# Mutations in a minibinder against a GSKIP domain-containing protein

The target was a GSKIP domain-containing protein from Unionidae.

Target sequence: MDDEDNYSLKIEANEIVKEVSYSVNEVKVSEKLPKTKELVYLNICTKENVKLCVELSLQGYRVVSRNYDIIEEKMSESRFFETIYALLDTLSPGYRNTFSEALMMKLQGLQQQRAQKGEEST

Starting binder sequence: MEEDEDELEVEEIVEMILRLNDNTSVILRRLKERMIILSNNEEAIIAAIDIIEEILDKLKKRKANPEPEEIFKEILKILKEKLKDYRERKQ

The two are predicted to dock like this:
């Protein structure tokens, strides 16, 4: 269906899986729930071992159940998050910790690299 | 070009900072503490100042949330004072 290179929630979902996989125990696009240009579901197991099914739509991200591949209409969270990062930051201390360590390591590496270049120029 | 590689590394860091949200002040404050500790010699302090100035410039251009920008300004102030103190002790 989505043969164009324009923006698609399918593409966004695949990028999300890559971007957050180090910070959760598992993240995959659901293959059992609907997958369209405007609606995708993610199965996520947080570092806390909490399973979530997350709906990605034009309204944003919301938890639709605490199981993989299930939509629980009666239990659906009323809250939409603007990004998956906001959702995970709110729900998962383990996400926050792994993200912060990754950011710190990138900064530390760049600082060490630049300091070494300055040291050698003397 | 190596200048381009350095700028790409800063861009990646900025992209990660832009993924932070309103509840991430704890993460940024831990970053602040770590950067200050790691800036333990003149070359490390200068490198950190340069990196933070680049990050702040890019954050201003990106219309980012103000909290990351405010915390990096705090870090910058502390590092500049640390550099001044370091240089004064050498005199």
């Amino acid at each position: 269906m989505d043969d164009e290179d324009n923006y698609s929630l399918k593409i966004e979902a695949n990028e999300i899986v890559k971007e957050v996989s180090y910070s959760v125990n598992e993240v995959k696009v659901s293959e059992k729930l609907p997958k369209t240009k405007e609606l995708v579901y993610l199965n996520i197991c947080t570092k806390e071992n909490v399973k979530l099914c997350v709906e990605l739509s034009l309204q944003g991200y919301r938890v639709v159940s605490r199981n993989y591949d299930i939509i629980e209409e009666k239990m659906s969270e009323s809250r939409f998050f603007e990004t998956i990062y906001a959702l995970l930051d709110t729900l998962s201390p383990g996400y926050r910790n792994t993200f912060s360590e990754a950011l710190m390591m990138k900064l530390q590496g760049l600082q060490q690299q630049r300091a070494q270049k300055g040291e050698e120029s003397t | 070009m190596e200048e381009d590689e350095d700028e790409l590394e800063v861009e990646e860091i900025v992209e990660m900072i832009l993924r932070l949200n309103d509840n991430t002040s704890v993460i940024l404050r831990r970053l602040k503490e770590r950067m200050i500790i790691l800036s333990n010699n003149e070359e490390a302090i200068i490198a950190a100042i340069d990196i933070i100035e680049e990050i702040l410039d890019k954050l201003k251009k990106r219309k980012a949330n103000p909290e990351p920008e405010e915390i990096f300004k705090e870090i910058l102030k502390i590092l500049k004072e640390k550099l001044k103190d370091y240089r004064e002790r050498k005199q």

All structures, and every verdict on how a mutation affected binding, came from computation rather than measurement.

## Helix 1, the loops and helix 3

Round 1 introduced R19K+N21D. Binder Arg19, in helix 1, formed a salt bridge with target Glu19 and lay against Tyr85 and Phe99, while loop residue Asn21 touched target Ala86 and Asp89. The pair was predicted to weaken binding greatly. Lys19 only grazed target Phe99, and Asp21 made no lasting contact, perhaps because its short side chain held a carboxylate too near target Asp89.

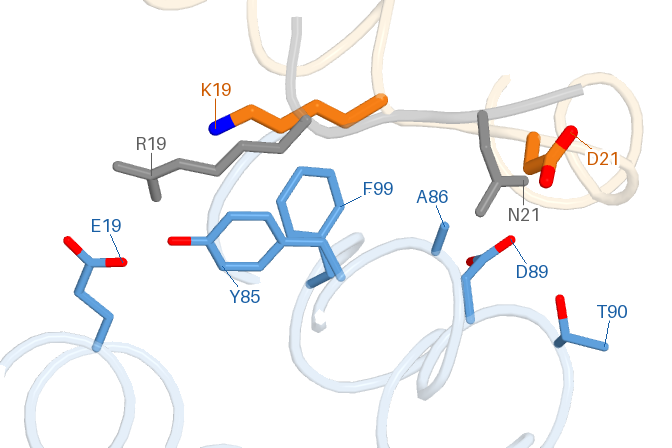
R19K+N21D near target Glu19, Tyr85, Asp89 and Phe99, with old side chains gray, new ones orange and target residues blue. In every panel, a dashed line is a polar contact in that particular model; some don't hold up in repeat predictions, and the text doesn't count them.

Round 2 tested M16V+I55R. Binder Met16, in helix 1, nestled among target Phe99, Ala102, Leu103 and Lys106; Ile55, in helix 3, brushed target Leu107. Binding was expected to suffer badly, and the complex could not be modelled reliably. Valine may have been too short for the hydrophobic patch, or arginine unsuited to a site beside leucine.

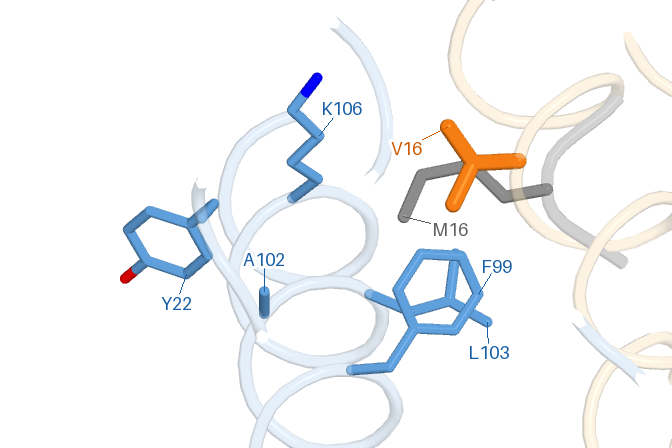
M16V beside target Phe99, Ala102, Leu103 and Lys106.

In round 3, D6Y+V10D+S39T+A44T altered binder Asp6, salt-bridged to target Arg114, and Val10, which grazed target Leu110 and Arg114. Binder Ser39 and the backbone of Ala44 both hydrogen-bonded to target Gln111. The set was predicted to impair binding severely. No dependable arrangement emerged, though removing the acid at position 6 and crowding target Gln111 with branched threonines were plausible causes.

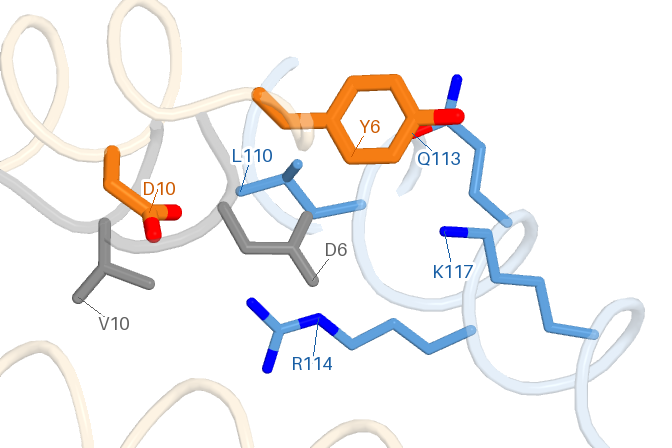
D6Y+V10D near target Leu110, Gln113, Arg114 and Lys117.

Round 4 combined E9N+I17L+L20K+E43M. Binder Glu9 rested on target Leu110, Ile17 skimmed Leu103, Leu20 covered Phe99, and Glu43 met Ala115 and Glu119. A large predicted weakening followed. Binder Lys20 left target Phe99 and only brushed Tyr85, Asn9 loosened from Leu110, and Met43 lay against Gly118 and Glu119. Lost nonpolar contact probably outweighed the new polar bonds from binder Asp6 to target Gln113 and Lys117.

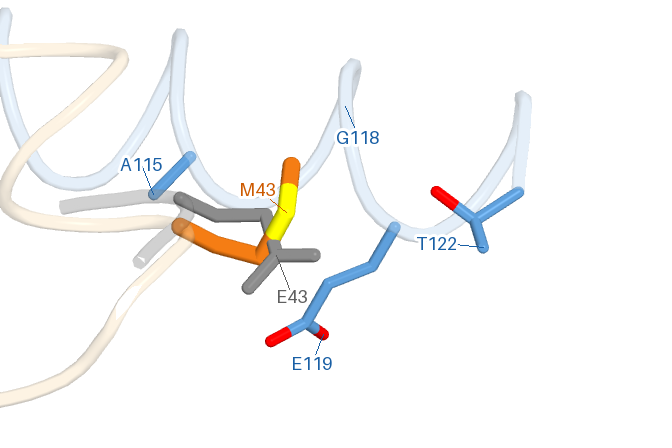
E43M beside target Ala115, Gly118 and Glu119.

## Contacts across the binder's helices

Round 5 applied E9D+I17P+R34K+E43R. It revisited binder Glu9, Ile17 and Glu43, near target Leu110, Leu103 and Glu119 respectively, and added Arg34 of helix 2, which paired with target Glu101 and touched Met104. These mutations were expected to hurt considerably. The binder's placement became uncertain. Proline, which lacks a backbone amide hydrogen, may have distorted helix 1, but its effect was not isolated.

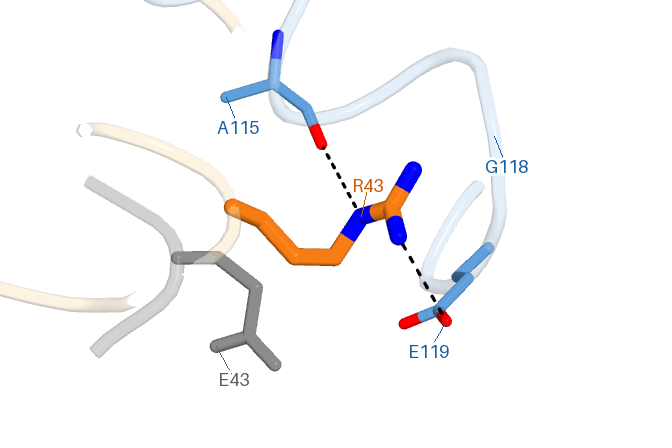
E43R near target Ala115, Gly118 and Glu119.

L20Y+N21I+I27H+S39N followed in round 6. Binder Leu20 had contacted target Phe99, Asn21 had met Ala86 and Asp89, Ile27 had leaned on Ser100, and Ser39 had hydrogen-bonded to Gln111. The variant was predicted to weaken binding sharply and yielded no trustworthy complex. Three of the mutations altered loop residues, so disturbed turns may have contributed.

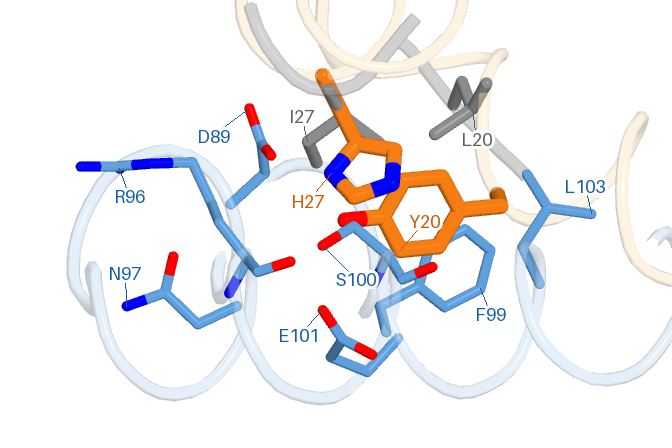
I27H+L20Y, laid onto the baseline's pose, near target Arg96, Asn97, Phe99 and Ser100.

Round 7 examined E9Q+R19I+E43R+A47S. Binder Glu9 touched target Leu110, Arg19 paired with Glu19, and Glu43 and Ala47 flanked Ala115. Together they were predicted to impair binding markedly. Binder Arg43 gained a salt bridge with target Glu119, and Ser47 a hydrogen bond to the backbone of Ala115. Ile19 kept its neighbours but could not form an ion pair, and binder Glu2 lost its bridge to target Lys117. Those losses may have outweighed the gains.

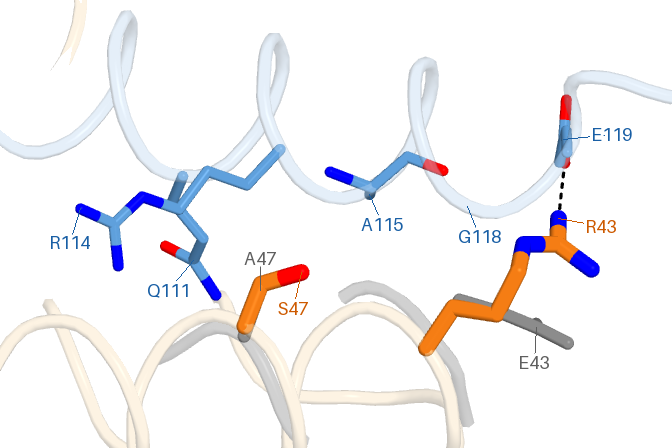
E43R+A47S among target Gln111, Arg114, Ala115 and Glu119.

Round 8 brought M16E+I17W+A47L+D50S. Binder Met16 and Ile17 faced the patch around target Leu103, Ala47 sat against Arg114 and Ala115, and Asp50 just reached Arg114. The combination was expected to hurt badly, leaving no credible model of the complex. A charge in the hydrophobic patch, or extra bulk at positions 17 and 47, could have been responsible.

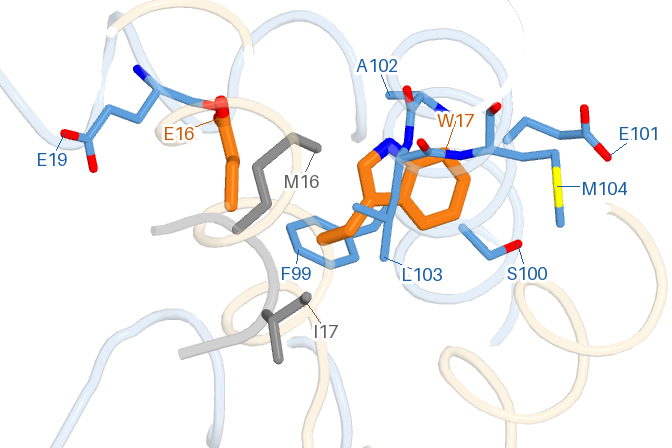
M16E+I17W, laid onto the baseline's pose, near target Phe99, Ala102 and Leu103.

Round 9 paired L31M+I51V. Binder Leu31, in helix 2, contacted target Leu103, Met104 and Leu107, and Ile51, in helix 3, contacted Leu110, Gln111 and Arg114. Predicted binding was essentially unchanged, so the starting design remained the baseline. Binder Met31 retained target Met104 and Leu107, and Val51 retained Leu110 and Arg114. Both stayed hydrophobic, and a new bridge from binder Asp50 to target Arg114 may have offset the contacts lost.

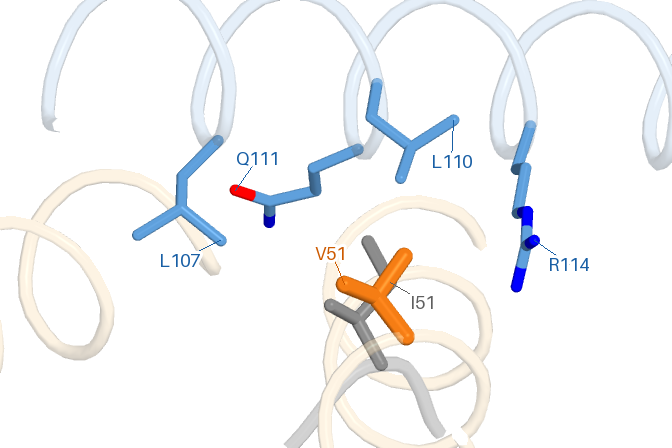
I51V beside target Leu107, Leu110, Gln111 and Arg114.

In round 10, R19K+L28M+E54D+K84E changed binder Arg19 and Glu54, salt-bridged to target Glu19 and Arg114 respectively, along with Leu28 and Lys84, which had no persistent target contacts. The set was predicted to improve binding and became the baseline. Binder Asp54 kept its bridge, Asp50 also engaged target Arg114, and Lys19 rested on Tyr85; Met28 and Glu84 stayed clear. The added ion pair may have helped, although other contacts were lost and no single mutation could be credited. The return of R19K suggested that N21D had been the larger problem in round 1.

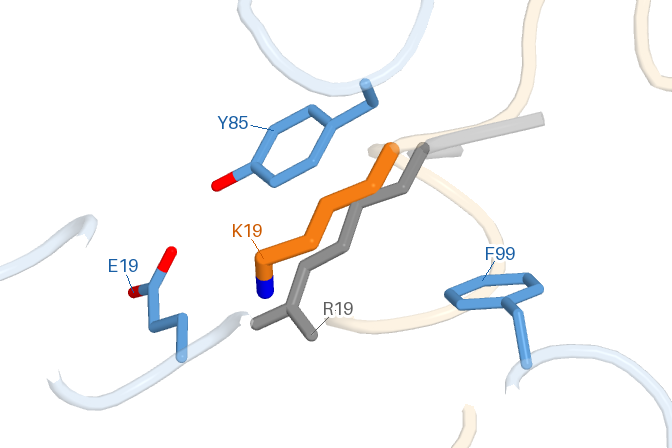
R19K near target Glu19, Tyr85 and Phe99.

## Helix 2 and its neighbours

Round 11 tried E9I+E12D+M35F+L38F. Binder Glu9 lay on target Leu110, Glu12 paired with Lys106, Met35 grazed Leu107, and Leu38 touched Gln108. The mutations were expected neither to help nor to hurt, and were not kept. Binder Asp12 preserved the salt bridge, Ile9 and Phe38 retained their partners, and Phe35 spread across target Met104, Leu107 and Gln111. Binder Ala48 lost target Gln111, possibly cancelling the benefit of the broader contact.

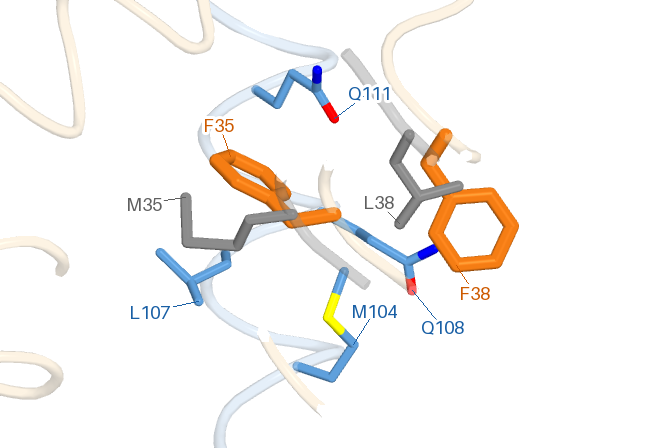
L38F+M35F against target Met104, Leu107, Gln108 and Gln111.

Round 12 made N23G+K32L in helix 2, where binder Asn23 touched target Asp89 and Lys32 had no regular partner. The pair was predicted to strengthen binding greatly and was carried forward as the baseline. The backbone of binder Gly23 hydrogen-bonded to target Asp89, Thr24 gained a hydrogen bond to Asp89 and contact with Arg96, and Leu32 met Met104.

Helix 2 appeared to have reseated. Binder Leu31 left target Leu103 and Leu107, and Met28 now lay against Ser100, Leu103 and Met104. Glycine probably let the start of the helix approach more closely while leucine supplied a nonpolar contact farther along, but neither was tested alone.

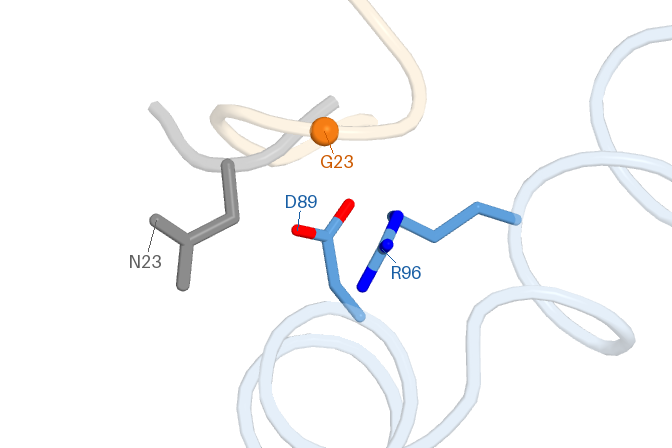
N23G near target Asp89 and Arg96, with the old binder laid onto the new pose.

Round 13 tested M1N+T24R+I27Y+D54Y. Binder Met1 was away from the interface, whereas Thr24 hydrogen-bonded to target Asp89 and Ser100 amid Tyr95, Arg96 and Phe99. Binder Ile27 touched target Arg96, Asn97 and Ser100, and Asp54 paired with Arg114. Predicted binding weakened drastically, and the binder could not be placed with confidence. Arginine and tyrosine were probably too large for the snug start of helix 2, and Tyr54 could not form the salt bridge.

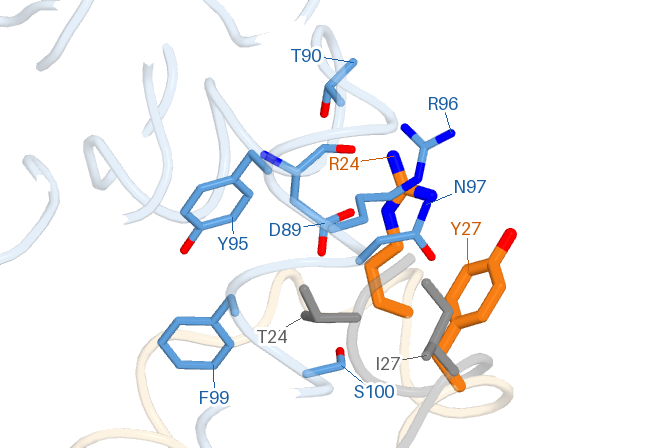
T24R+I27Y, laid onto the baseline's pose, near target Asp89, Tyr95, Arg96 and Ser100.

Next came D6Y+E9S+K19I+M28G, in round 14. In this baseline, binder Asp6 and Lys19 bridged to target Arg114 and Glu19, Glu9 skimmed Lys106 and Leu110, and Met28 covered Ser100, Leu103 and Met104. The set was predicted to impair binding heavily and gave no reliable structure. It removed the charges behind both bridges, and glycine at position 28 probably left a cavity and loosened the helix.

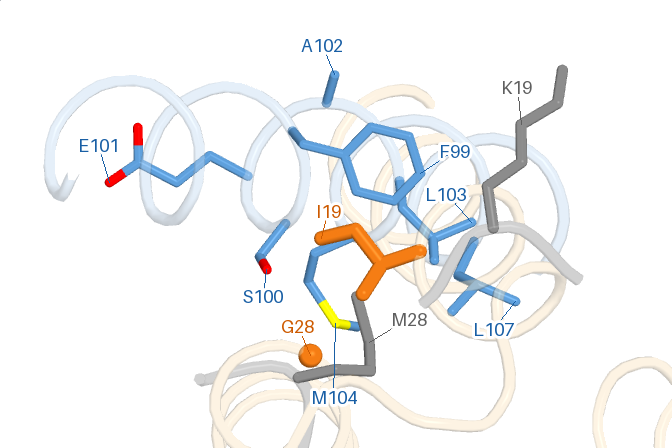
K19I+M28G, laid onto the baseline's pose, near target Phe99, Ser100, Leu103 and Met104.

Round 15 used D6M+K19M+L31I+M35Y. Besides the salt-bridging Asp6 and Lys19, it replaced binder Leu31, against target Ser100, Glu101 and Met104, and Met35, against Met104 and Gln111. This was expected to hurt substantially. Binder Tyr35 hydrogen-bonded to the backbone of target Leu107, Met6 touched Leu110, Gln113 and Arg114, and Met19 kept only Tyr85. These contacts apparently could not replace the ion pairs, and helix 2 also lost contacts through binder Thr24, Ile27 and Ile31.

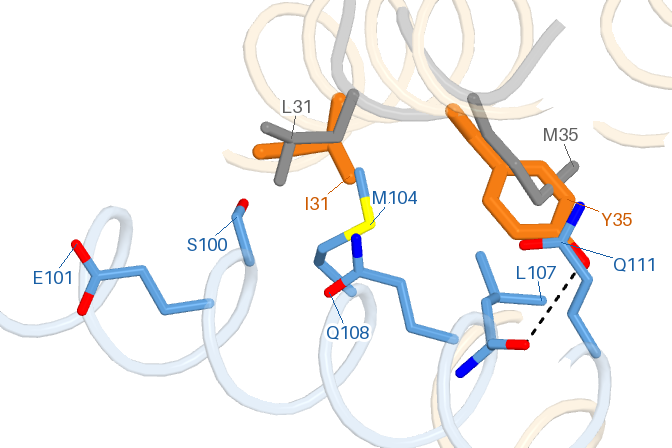
M35Y+L31I beside target Ser100, Met104, Leu107 and Gln111.

## The interface around target Gln111, Asp89 and Met104

Round 16 introduced E9F+A44P. Binder Glu9 only brushed target Lys106 and Leu110, and the backbone of Ala44, in helix 3, hydrogen-bonded to Gln111. The two were predicted to weaken binding greatly. Pro44 kept that bond, and Phe9 found no stable partner. Binder Ile13 and Ile17 lost target Leu103 and Lys19 lost Phe99, suggesting that helix 1 had shifted, but the contacts did not show which mutation was responsible.

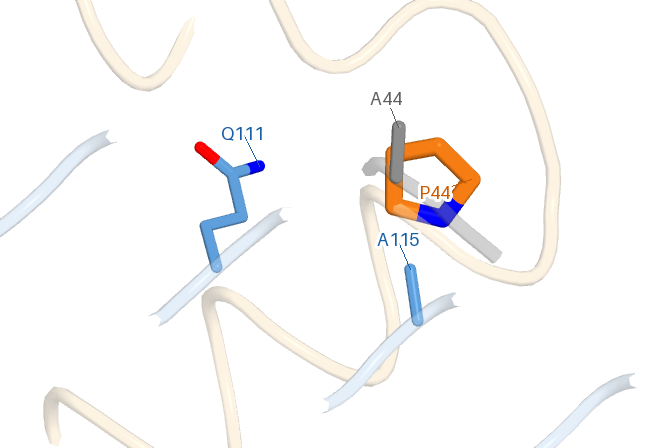
A44P near target Gln111 and Ala115.

Round 17 combined N21E+I27V+M28I+I51V. Binder Asn21 touched target Ala86 and Asp89, Ile27 and Met28 lay along the stretch from Arg96 to Met104, and Ile51 met Leu110, Gln111 and Arg114. Binding was predicted to hold roughly steady, and the baseline stood. Binder Ile28 kept the methionine's partners, while the valines gave up only target Asn97 and Gln111. Glu21 kept its neighbours and added target Tyr85, so an acid was tolerable here, perhaps because glutamate's length let its charge avoid Asp89.

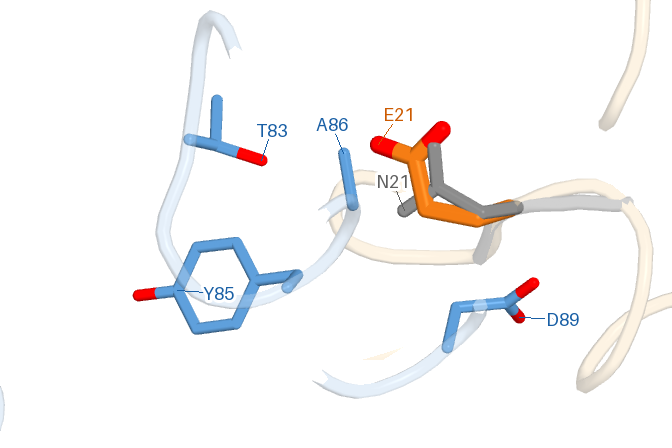
N21E near target Thr83, Tyr85, Ala86 and Asp89.

Round 18 tested I27V+M35K. Binder Ile27 contacted target Arg96, Asn97 and Ser100, and Met35 contacted Met104 and Gln111. The pair was expected to make little difference and was not adopted. Val27 again lost only target Asn97, and Lys35 lay against Met104 and Gln108. Lysine's long aliphatic stem probably stood in for methionine.

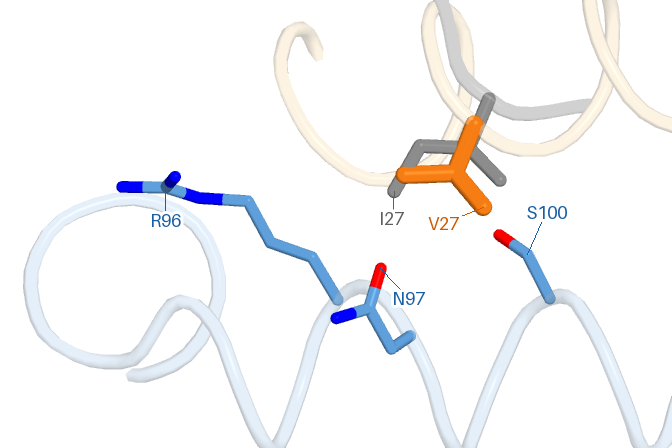
I27V beside target Arg96, Asn97 and Ser100.

## The complete interface

The best design was that of round 12, carrying R19K+N23G+L28M+K32L+E54D+K84E. It was predicted to bind much more strongly than the starting design, with a confidently modelled interface.

Final binder sequence: MEEDEDELEVEEIVEMILKLNDGTSVIMRRLLERMIILSNNEEAIIAAIDIIEDILDKLKKRKANPEPEEIFKEILKILKEKLEDYRERKQ

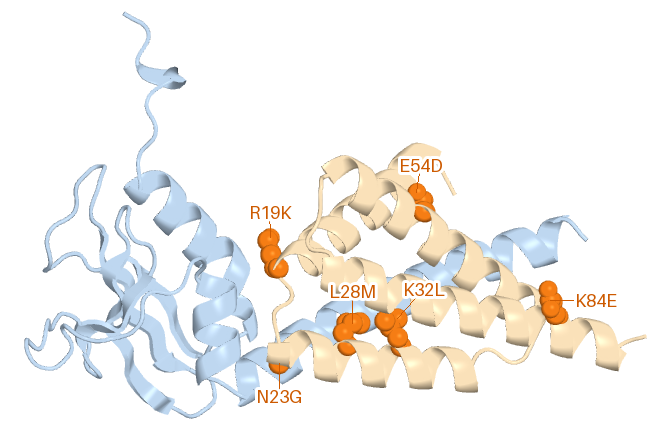
The final complex, with the target pale blue, the binder pale orange and side chains differing from the start as orange spheres.

The predictions favored a hydrophobic centre over target Phe99, Leu103, Met104 and Leu107, supplied by binder Ile13, Met16, Ile17, Leu20, Met28, Leu31 and Leu32, with Ile51 reaching target Leu110. Conservative replacements at binder positions 27, 28 and 51 were tolerated, and position 35 accepted phenylalanine or lysine. At the start of helix 2, the favored arrangement was compact Gly23 and Thr24 hydrogen-bonding to target Asp89.

Around this centre, the models favored acids at binder positions 6 and 54 for target Arg114, an acid at 12 for Lys106, and a base at 19 for Glu19. Binder Ser39 and Ala44 held target Gln111 through hydrogen bonds.

Because mutations came in groups, the features to avoid remained inferences. Predicted binding fell in variants that neutralized binder position 6 or 19, replaced Met16 or Leu20, enlarged position 24 or 27, stripped the side chain from 28, or placed proline at 17 or 44. New contacts at the edges did not make up for such changes.